# Side-chain swaps in a minibinder against a Treponema denticola protein

The target is an immunity protein 43 domain-containing protein from Treponema denticola, possibly a single domain of it: MVDSNNYWALFEKEGRGAPLSLSEGIMHTEFQKKNPFAPLPSDYGDWRTSVNAPVELPKQLWFVTRDRVYNFDLRFNSAGFIVSHVFLGLLQRHTSTPYVSTPVYMVNKFGDSVAKKEYYYIRFYNYTDLIDHTSSNIVYDKKGFIKKPIELHLRTDISQQVFMTDSSYFFNRLFCTDEFRKACLEASIYGVEFVEALKAGIYKP

The starting design is a 79-residue minibinder: DVDELKERIEELREELEELLDDDDSDFQDIKAAFNQYLYNIFKFASKAKTDEEKEFKQEQFEAAEEIEREIERRIRRRR

Computed backbone of the complex, before any changes:
């Protein structure tokens, strides 16, 4: 009997302290007291713009925001994810998927914390295309990029419990096994909804 | 190729703006289009070397920030 693991996509679930996106803030490498919302400099460091490649992250980061409070355990931002200490621990225990991490301080314009949790910025890297394109029902554009995954089937040989697939369509999307989903539910992971991977391209919250 | 990425970014921005102009657009379609736009900006940025390319990069990141705020305003308008 083949052990069938249903895969799940991790979607943002709105709630108090868990906005659907982190659009009210900006990621800095230091807190800029005189101009807390200073725009990003034009000569970004490699860590900001690398995609799916190993990078050395700054020793720490500041996410300066107009939001009043954060309590989520996972959100996409700046080509990576901001995760809680609890979520990071779950990653460490359940998967060996390559990533780098650094602390991020979630602060208002005065430098005061808006965080209810300890947060880390993480970047996954060296991930491959994990979509089973033959069994999936996907609409592609003229150049062969995914336009709409009507029915998404992931490969059956995925060894990691938490992973990304190398696709611009799913740039902001983590996937996981049912085992990892259950671990998240047991840990009361907040601000996340688990959607069957099959429906990840058509899910409407 | 930098020129191909620039063209792709411009195409994705037009598609995204069309989705945002249509009040009936599906939120997940808007988010997917934004993801693809942002992904390609990051790919372009990692390769941008000339002053013109760096200026295009900066313009697109600024546009992406404004678009993200527009998406958030659209979410908040639900009734």
């Amino acid at each position: 009997m083949v052990d069938s693991n249903n895969y799940w996509a991790l979607f943002e679930k709105e709630g108090r302290g868990a906005p659907l996106s982190l659009s009210e803030g900006i990621m800095h490498t230091e807190f800029q007291k005189k101009n807390p919302f200073a725009p990003l400099p034009s000569d970004y460091g490699d860590w900001r713009t690398s995609v799916n490649a190993p990078v050395e992250l700054p020793k720490q980061l500041w996410f300066v925001t107009r939001d009043r409070v954060y309590n989520f355990d996972l959100r996409f931002n700046s080509a990576g994810f901001i995760v809680s200490h609890v979520f990071l621990g779950l990653l460490q225990r359940h998967t060996s998927t390559p990533y780098v991490s650094t602390p991020v301080y979630m602060v208002n314009k005065f430098g005061d914390s808006v965080a209810k949790k300890e947060y880390y910025y993480i970047r996954f890297y060296n991930y491959t295309d994990l979509i089973d394109h033959t069994s999936s029902n996907i609409v592609y554009d003229k150049k062969g990029f995914i336009k709409k995954p009507i029915e998404l089937h992931l490969r059956t040989d995925i060894s990691q419990q938490v992973f990304m697939t190398d696709s611009s369509y799913f740039f902001n999307r983590l996937f996981c096994t049912d085992e990892f989903r259950k671990a998240c539910l047991e840990a009361s992971i907040y601000g996340v909804e688990f959607v069957e991977a099959l429906k990840a391209g058509i899910y409407k919250p | 190729d930098v020129d191909e990425l620039k063209e792709r970014i411009e195409e994705l921005r037009e598609e995204l703006e069309e989705l945002l102009d249509d009040d009936d657009s599906d939120f997940q379609d808007i988010k997917a289009a934004f993801n693809q736009y942002l992904y390609n900006i990051f790919k372009f940025a990692s390769k941008a070397k000339t002053d013109e390319e760096k200026e295009f990069k900066q313009e697109q990141f600024e546009a992406a920030e404004e678009i993200e705020r527009e998406i958030e305003r659209r979410i908040r308008r639900r009734r």

The site is mostly loops. Binder helix 2 runs past target Thr49, Val51, Ser168, Tyr169 and Phe171, while helix 3 lies along target Leu20 to Glu24. All structures and outcomes here are computed from the modelled interface, not measured. Each variant is compared with the reference, the best design so far.

## Gln58→Glu

This swap is predicted to be harmless. Gln58, on binder helix 3, only grazes the target, and the similarly sized glutamate rests against target Ser42. This peripheral position seems to tolerate a charge, but the swap is not kept.

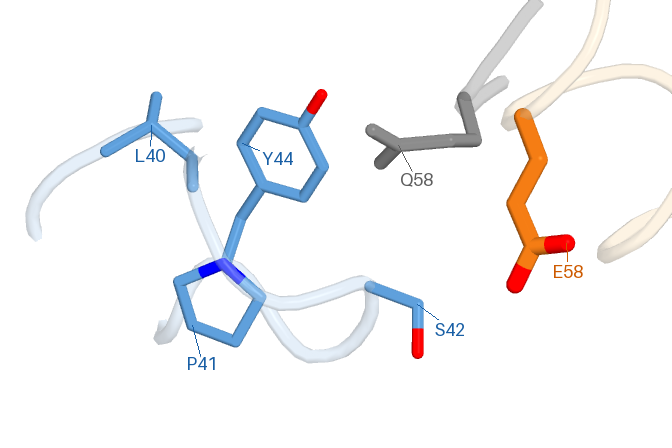
Gln58→Glu near target Leu40, Pro41, Ser42 and Tyr44, with the old side chain gray, the new one orange and target residues blue. Each close-up shows one of several predicted models, with close polar atoms joined by dashes; the text counts only contacts that most of the models share.

## Gln36→Glu and Ala45→Gly

Predicted affinity is much lower. On helix 2, Gln36 hydrogen-bonds to the backbone of target Ile146. Glutamate, which cannot donate a hydrogen bond, bonds to target Ser168 instead. Gly45 gives up alanine's packing against target Thr49 and may loosen the helix. The binder shifts, and either swap could be responsible.

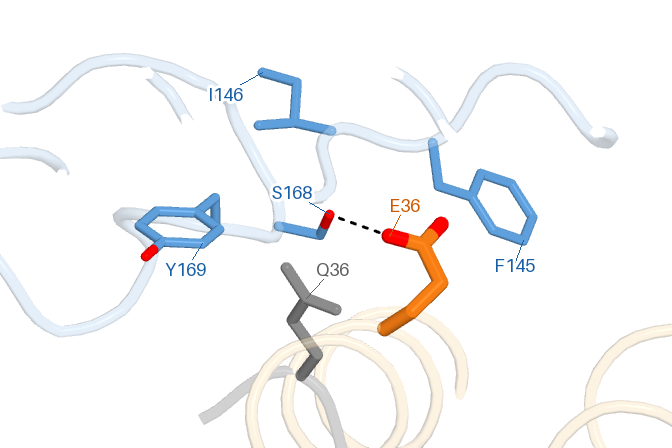
Gln36→Glu among target Phe145, Ile146, Ser168 and Tyr169.

## Asn35→Asp, Phe42→His and Ala45→Ser

This helix 2 variant ranks lower. Asp35 keeps a hydrogen bond to target Asn172 but loses its packing there. His42 adds bonds to the backbone of target Arg48 and Thr49, and Ser45 also bonds to Thr49. These may not compensate for putting a polar ring where Phe42 meets nonpolar target Val51, Ala79 and Phe171.

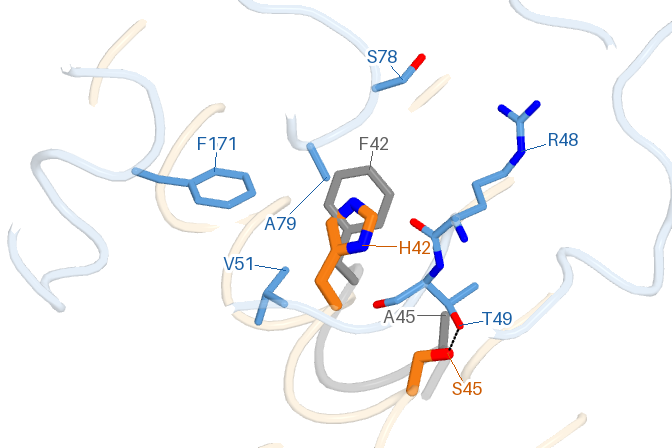
Phe42→His and Ala45→Ser beside target Arg48, Thr49, Val51, Ala79 and Phe171.

## Glu11→Gln and Asp29→Asn

The modelled interaction gets weaker. Position 11, on helix 1, only brushes target Lys143 in either form. The likelier cause is on helix 2, where neutral Asn29 cannot keep aspartate's salt bridge to target Lys148.

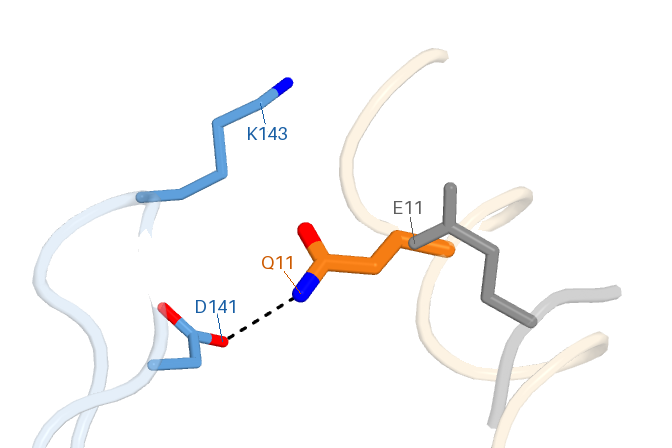
Glu11→Gln near target Asp141 and Lys143.

## Gln28→Leu and Glu72→Lys

The pair comes out behind in the prediction. Leu28 moves its packing from target Tyr203 to Ile202 and Lys204. On helix 3, Lys72 trades a hydrogen bond with target Ser21 for a salt bridge with Glu24. Binder Asp29 also loses its bridge to target Lys148, which may contribute.

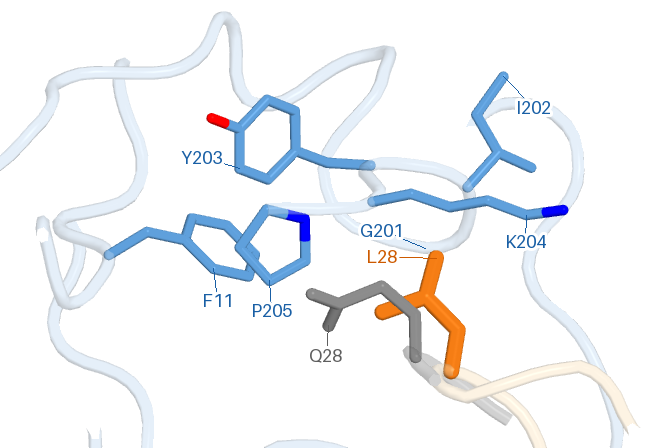
Gln28→Leu against target Ile202, Tyr203 and Lys204.

## Ala32→Gly and Asn40→Phe

Predicted affinity is higher, and this variant becomes the reference. Gly32 largely gives up alanine's contact with target Tyr169, while Phe40 packs against target Phe145, where asparagine had no steady partner. Binder Phe27 also reaches target Pro205. The new aromatic contact is a plausible benefit, though neither swap is tested alone.

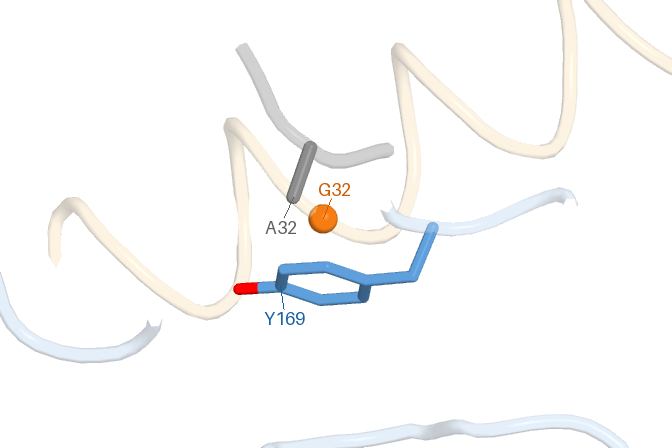
Ala32→Gly beside target Tyr169.

## Phe42→Pro and Lys49→Arg

These swaps are predicted to be very harmful. Pro42 still touches target Thr49 and Val51 but loses phenylalanine's reach to Ala79 and Phe171, and proline tends to disrupt helices. Binder loop position 49 has no steady contact with either side chain, so proline is the probable cause.

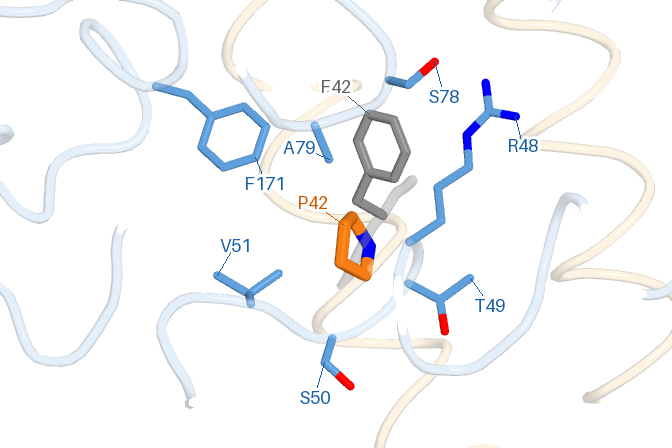
Phe42→Pro facing target Thr49, Val51, Ala79 and Phe171.

## Phe27→Tyr and Glu72→Lys

Predicted affinity is essentially unchanged, and the reference stands. Tyr27 preserves the ring contact with target Pro205. Lys72 keeps a hydrogen bond to target Ser23 and exchanges the one to Ser21 for a salt bridge with Glu24, apparently an even trade.

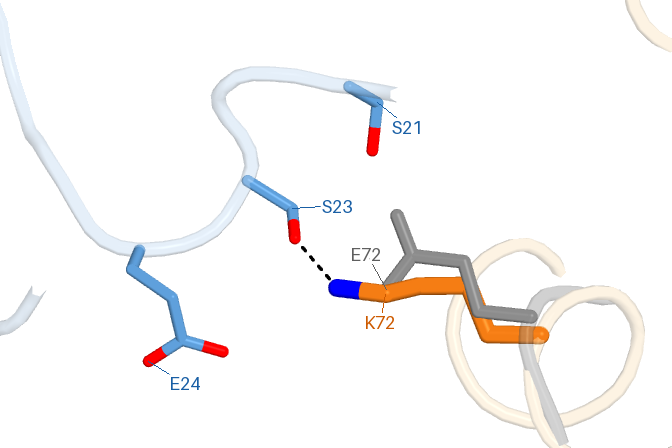
Glu72→Lys beside target Ser21, Ser23 and Glu24.

## Phe27→Val, Phe40→His and Phe42→Val

The modelled interaction gets much weaker. Val27 loses target Pro205, His40 offers target Phe145 a more polar ring, and the shorter Val42 no longer reaches target Ala79. Binder Asp29's salt bridge also disappears. Reduced nonpolar coverage may explain the drop, but no single swap can be blamed.

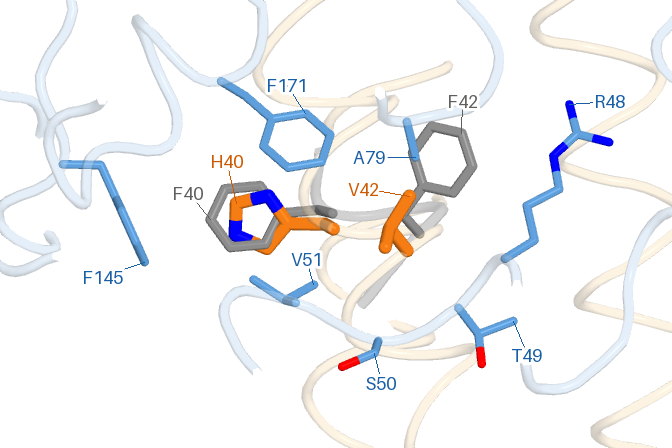
Phe42→Val and Phe40→His with target Thr49, Val51, Ala79, Phe145 and Phe171.

## Gly32→Asn, Gln36→Ile and Phe61→Tyr

This combination ranks lower. Asn32 gains a hydrogen bond to target Tyr169, and Tyr61 on helix 3 gains packing against target Tyr44. Nonpolar Ile36, however, cannot make glutamine's bonds to target Ile146 and Ser168. The binder also shifts, losing contacts with target Ile202, Tyr203 and Pro205, and these losses may outweigh the gains.

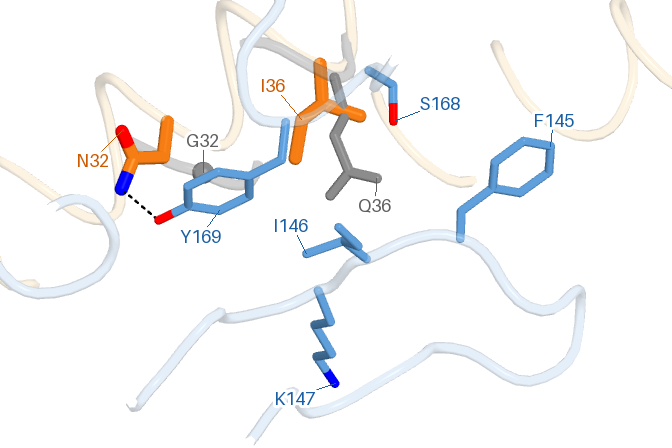
Gln36→Ile and Gly32→Asn near target Ile146, Ser168 and Tyr169.

## Glu65→Gln

This swap is predicted to be helpful and enters the reference. Glu65, on helix 3, has no steady partner, whereas glutamine hydrogen-bonds to the backbone of target Ser23. A neutral amide can donate to a backbone carbonyl, and it may also ease repulsion near target Glu24.

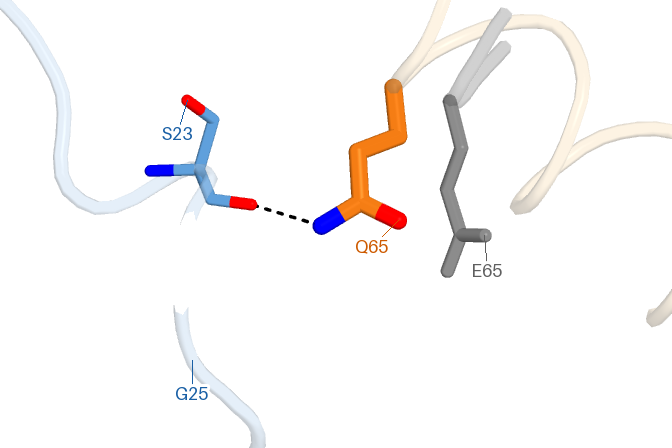
Glu65→Gln beside target Ser23 and Gly25.

## Gly32→Leu

Predicted affinity is lower. Leucine packs against target Tyr169, which glycine scarcely reaches, but the binder moves. Its Asp26 loses a salt bridge to target Lys148, and its Phe27 and Gln28 lose target Pro205 and Ile202. Bulk here seems to push the start of helix 2 away.

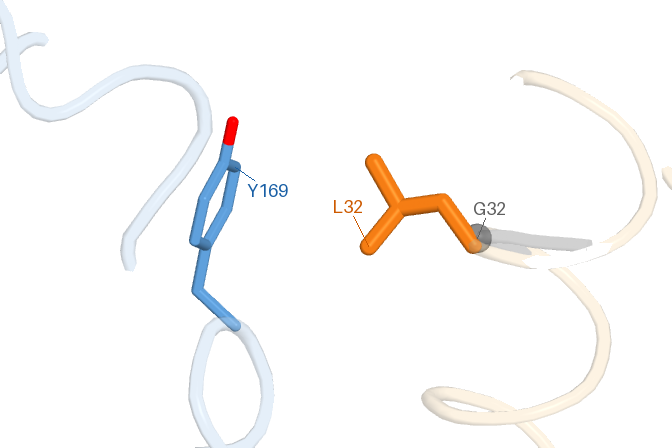
Gly32→Leu beside target Tyr169, with the old binder laid onto the new pose.

## Asn35→Phe, Ala45→Phe and Glu68→Asp

The variant comes out far behind in the prediction. Phe35 packs against target Phe76 and Asn172 but forfeits asparagine's hydrogen bonds to Asn172 and the Tyr169 backbone. Phe45 still meets target Thr49, and on helix 3 Asp68 switches from target Ser21 to Ser23. The binder shifts and loses Gln65's bond, perhaps because the added rings crowd the interface.

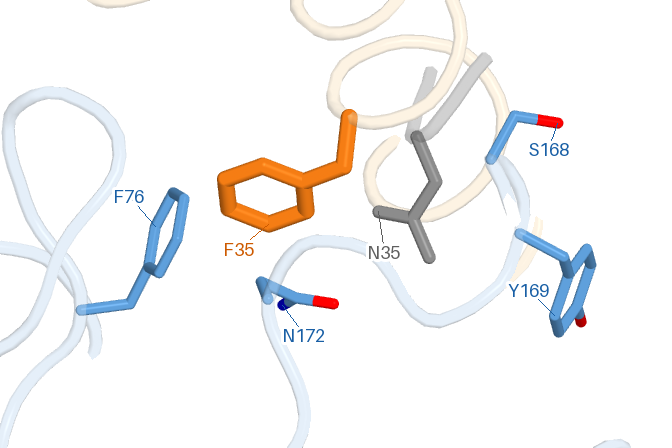
Asn35→Phe among target Phe76, Ser168, Tyr169 and Asn172.

## Phe27→Tyr, Gln58→Glu and Glu72→Val

The modelled interaction gets stronger, and all three swaps are carried forward. Tyr27 keeps its contacts with target Lys204 and Pro205, Glu58 remains peripheral, and Val72 drops the bond to target Ser21. Binder Gln65 gains a bond to the backbone of target Gly25. The first two swaps appeared earlier in variants with no predicted gain, which hints at Val72 without isolating it.

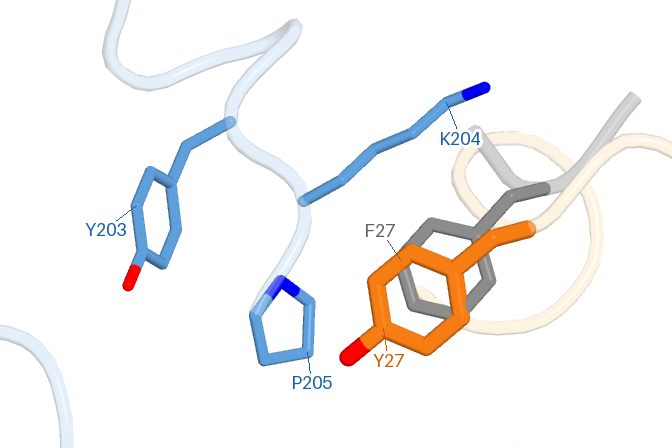
Phe27→Tyr beside target Tyr203, Lys204 and Pro205.

## Tyr27→Val and Leu38→Asp

This variant ranks higher and becomes the reference. Val27 loses target Lys204 and Pro205, while Asp38, on helix 2, gives up most of leucine's packing against target Phe76 and Phe171. Binder Gln28 gains packing against target Tyr203 but loses a bond to Ile202. The contacts do not explain the improvement.

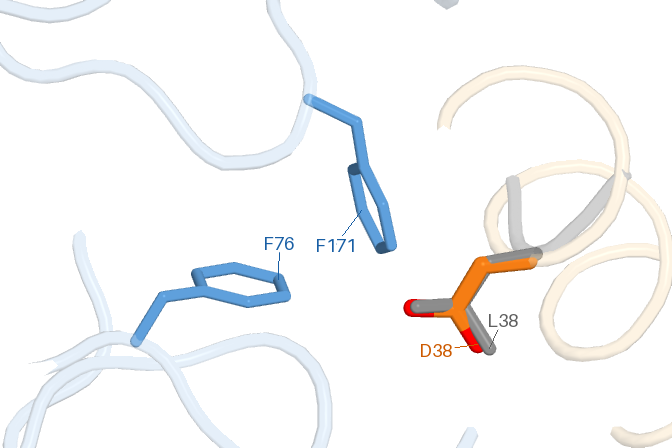
Leu38→Asp near target Phe76 and Phe171.

## The resulting design

That variant is the best overall, ranking far above the start with a confidently predicted interface. It carries Phe27→Val, Ala32→Gly, Leu38→Asp, Asn40→Phe, Gln58→Glu, Glu65→Gln and Glu72→Val.

Its sequence is: DVDELKERIEELREELEELLDDDDSDVQDIKGAFNQYDYFIFKFASKAKTDEEKEFKEEQFEAAQEIEREIVRRIRRRR

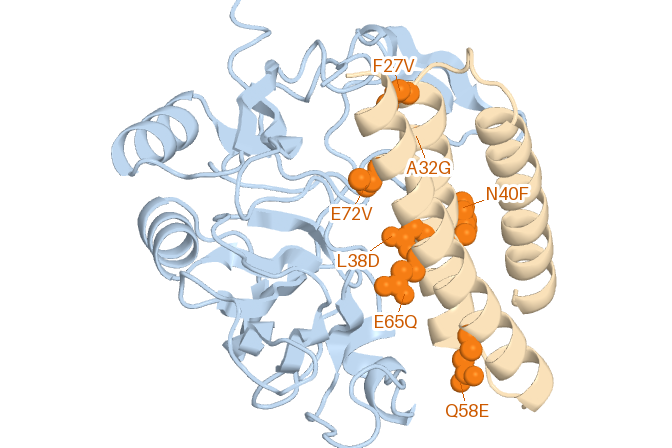
The final complex, with the target pale blue, the binder pale orange and side chains that differ from the start as orange spheres.

## What the target wants

The predictions favor an interface carried by binder helix 2. Phenylalanine suits position 42, against target Val51, Ala79 and Phe171, and position 40, against target Phe145. Binder Asn35 and Gln36 supply amides that bond to target Asn172 and the backbone of Tyr169 and Ile146, while binder Asp26 and Asp29 pair with target Lys148. Small side chains fit positions 32 and 45, and position 27 needs no ring. On helix 3, glutamine is preferred to glutamate at 65, where it bonds to the backbone of target Ser23 and Gly25.

The predictions discourage bulk at 32 and, on the evidence of combined swaps, replacing Phe42, Asn35, Gln36 or Asp29. An added contact appears to help little if it displaces the binder from those it already has.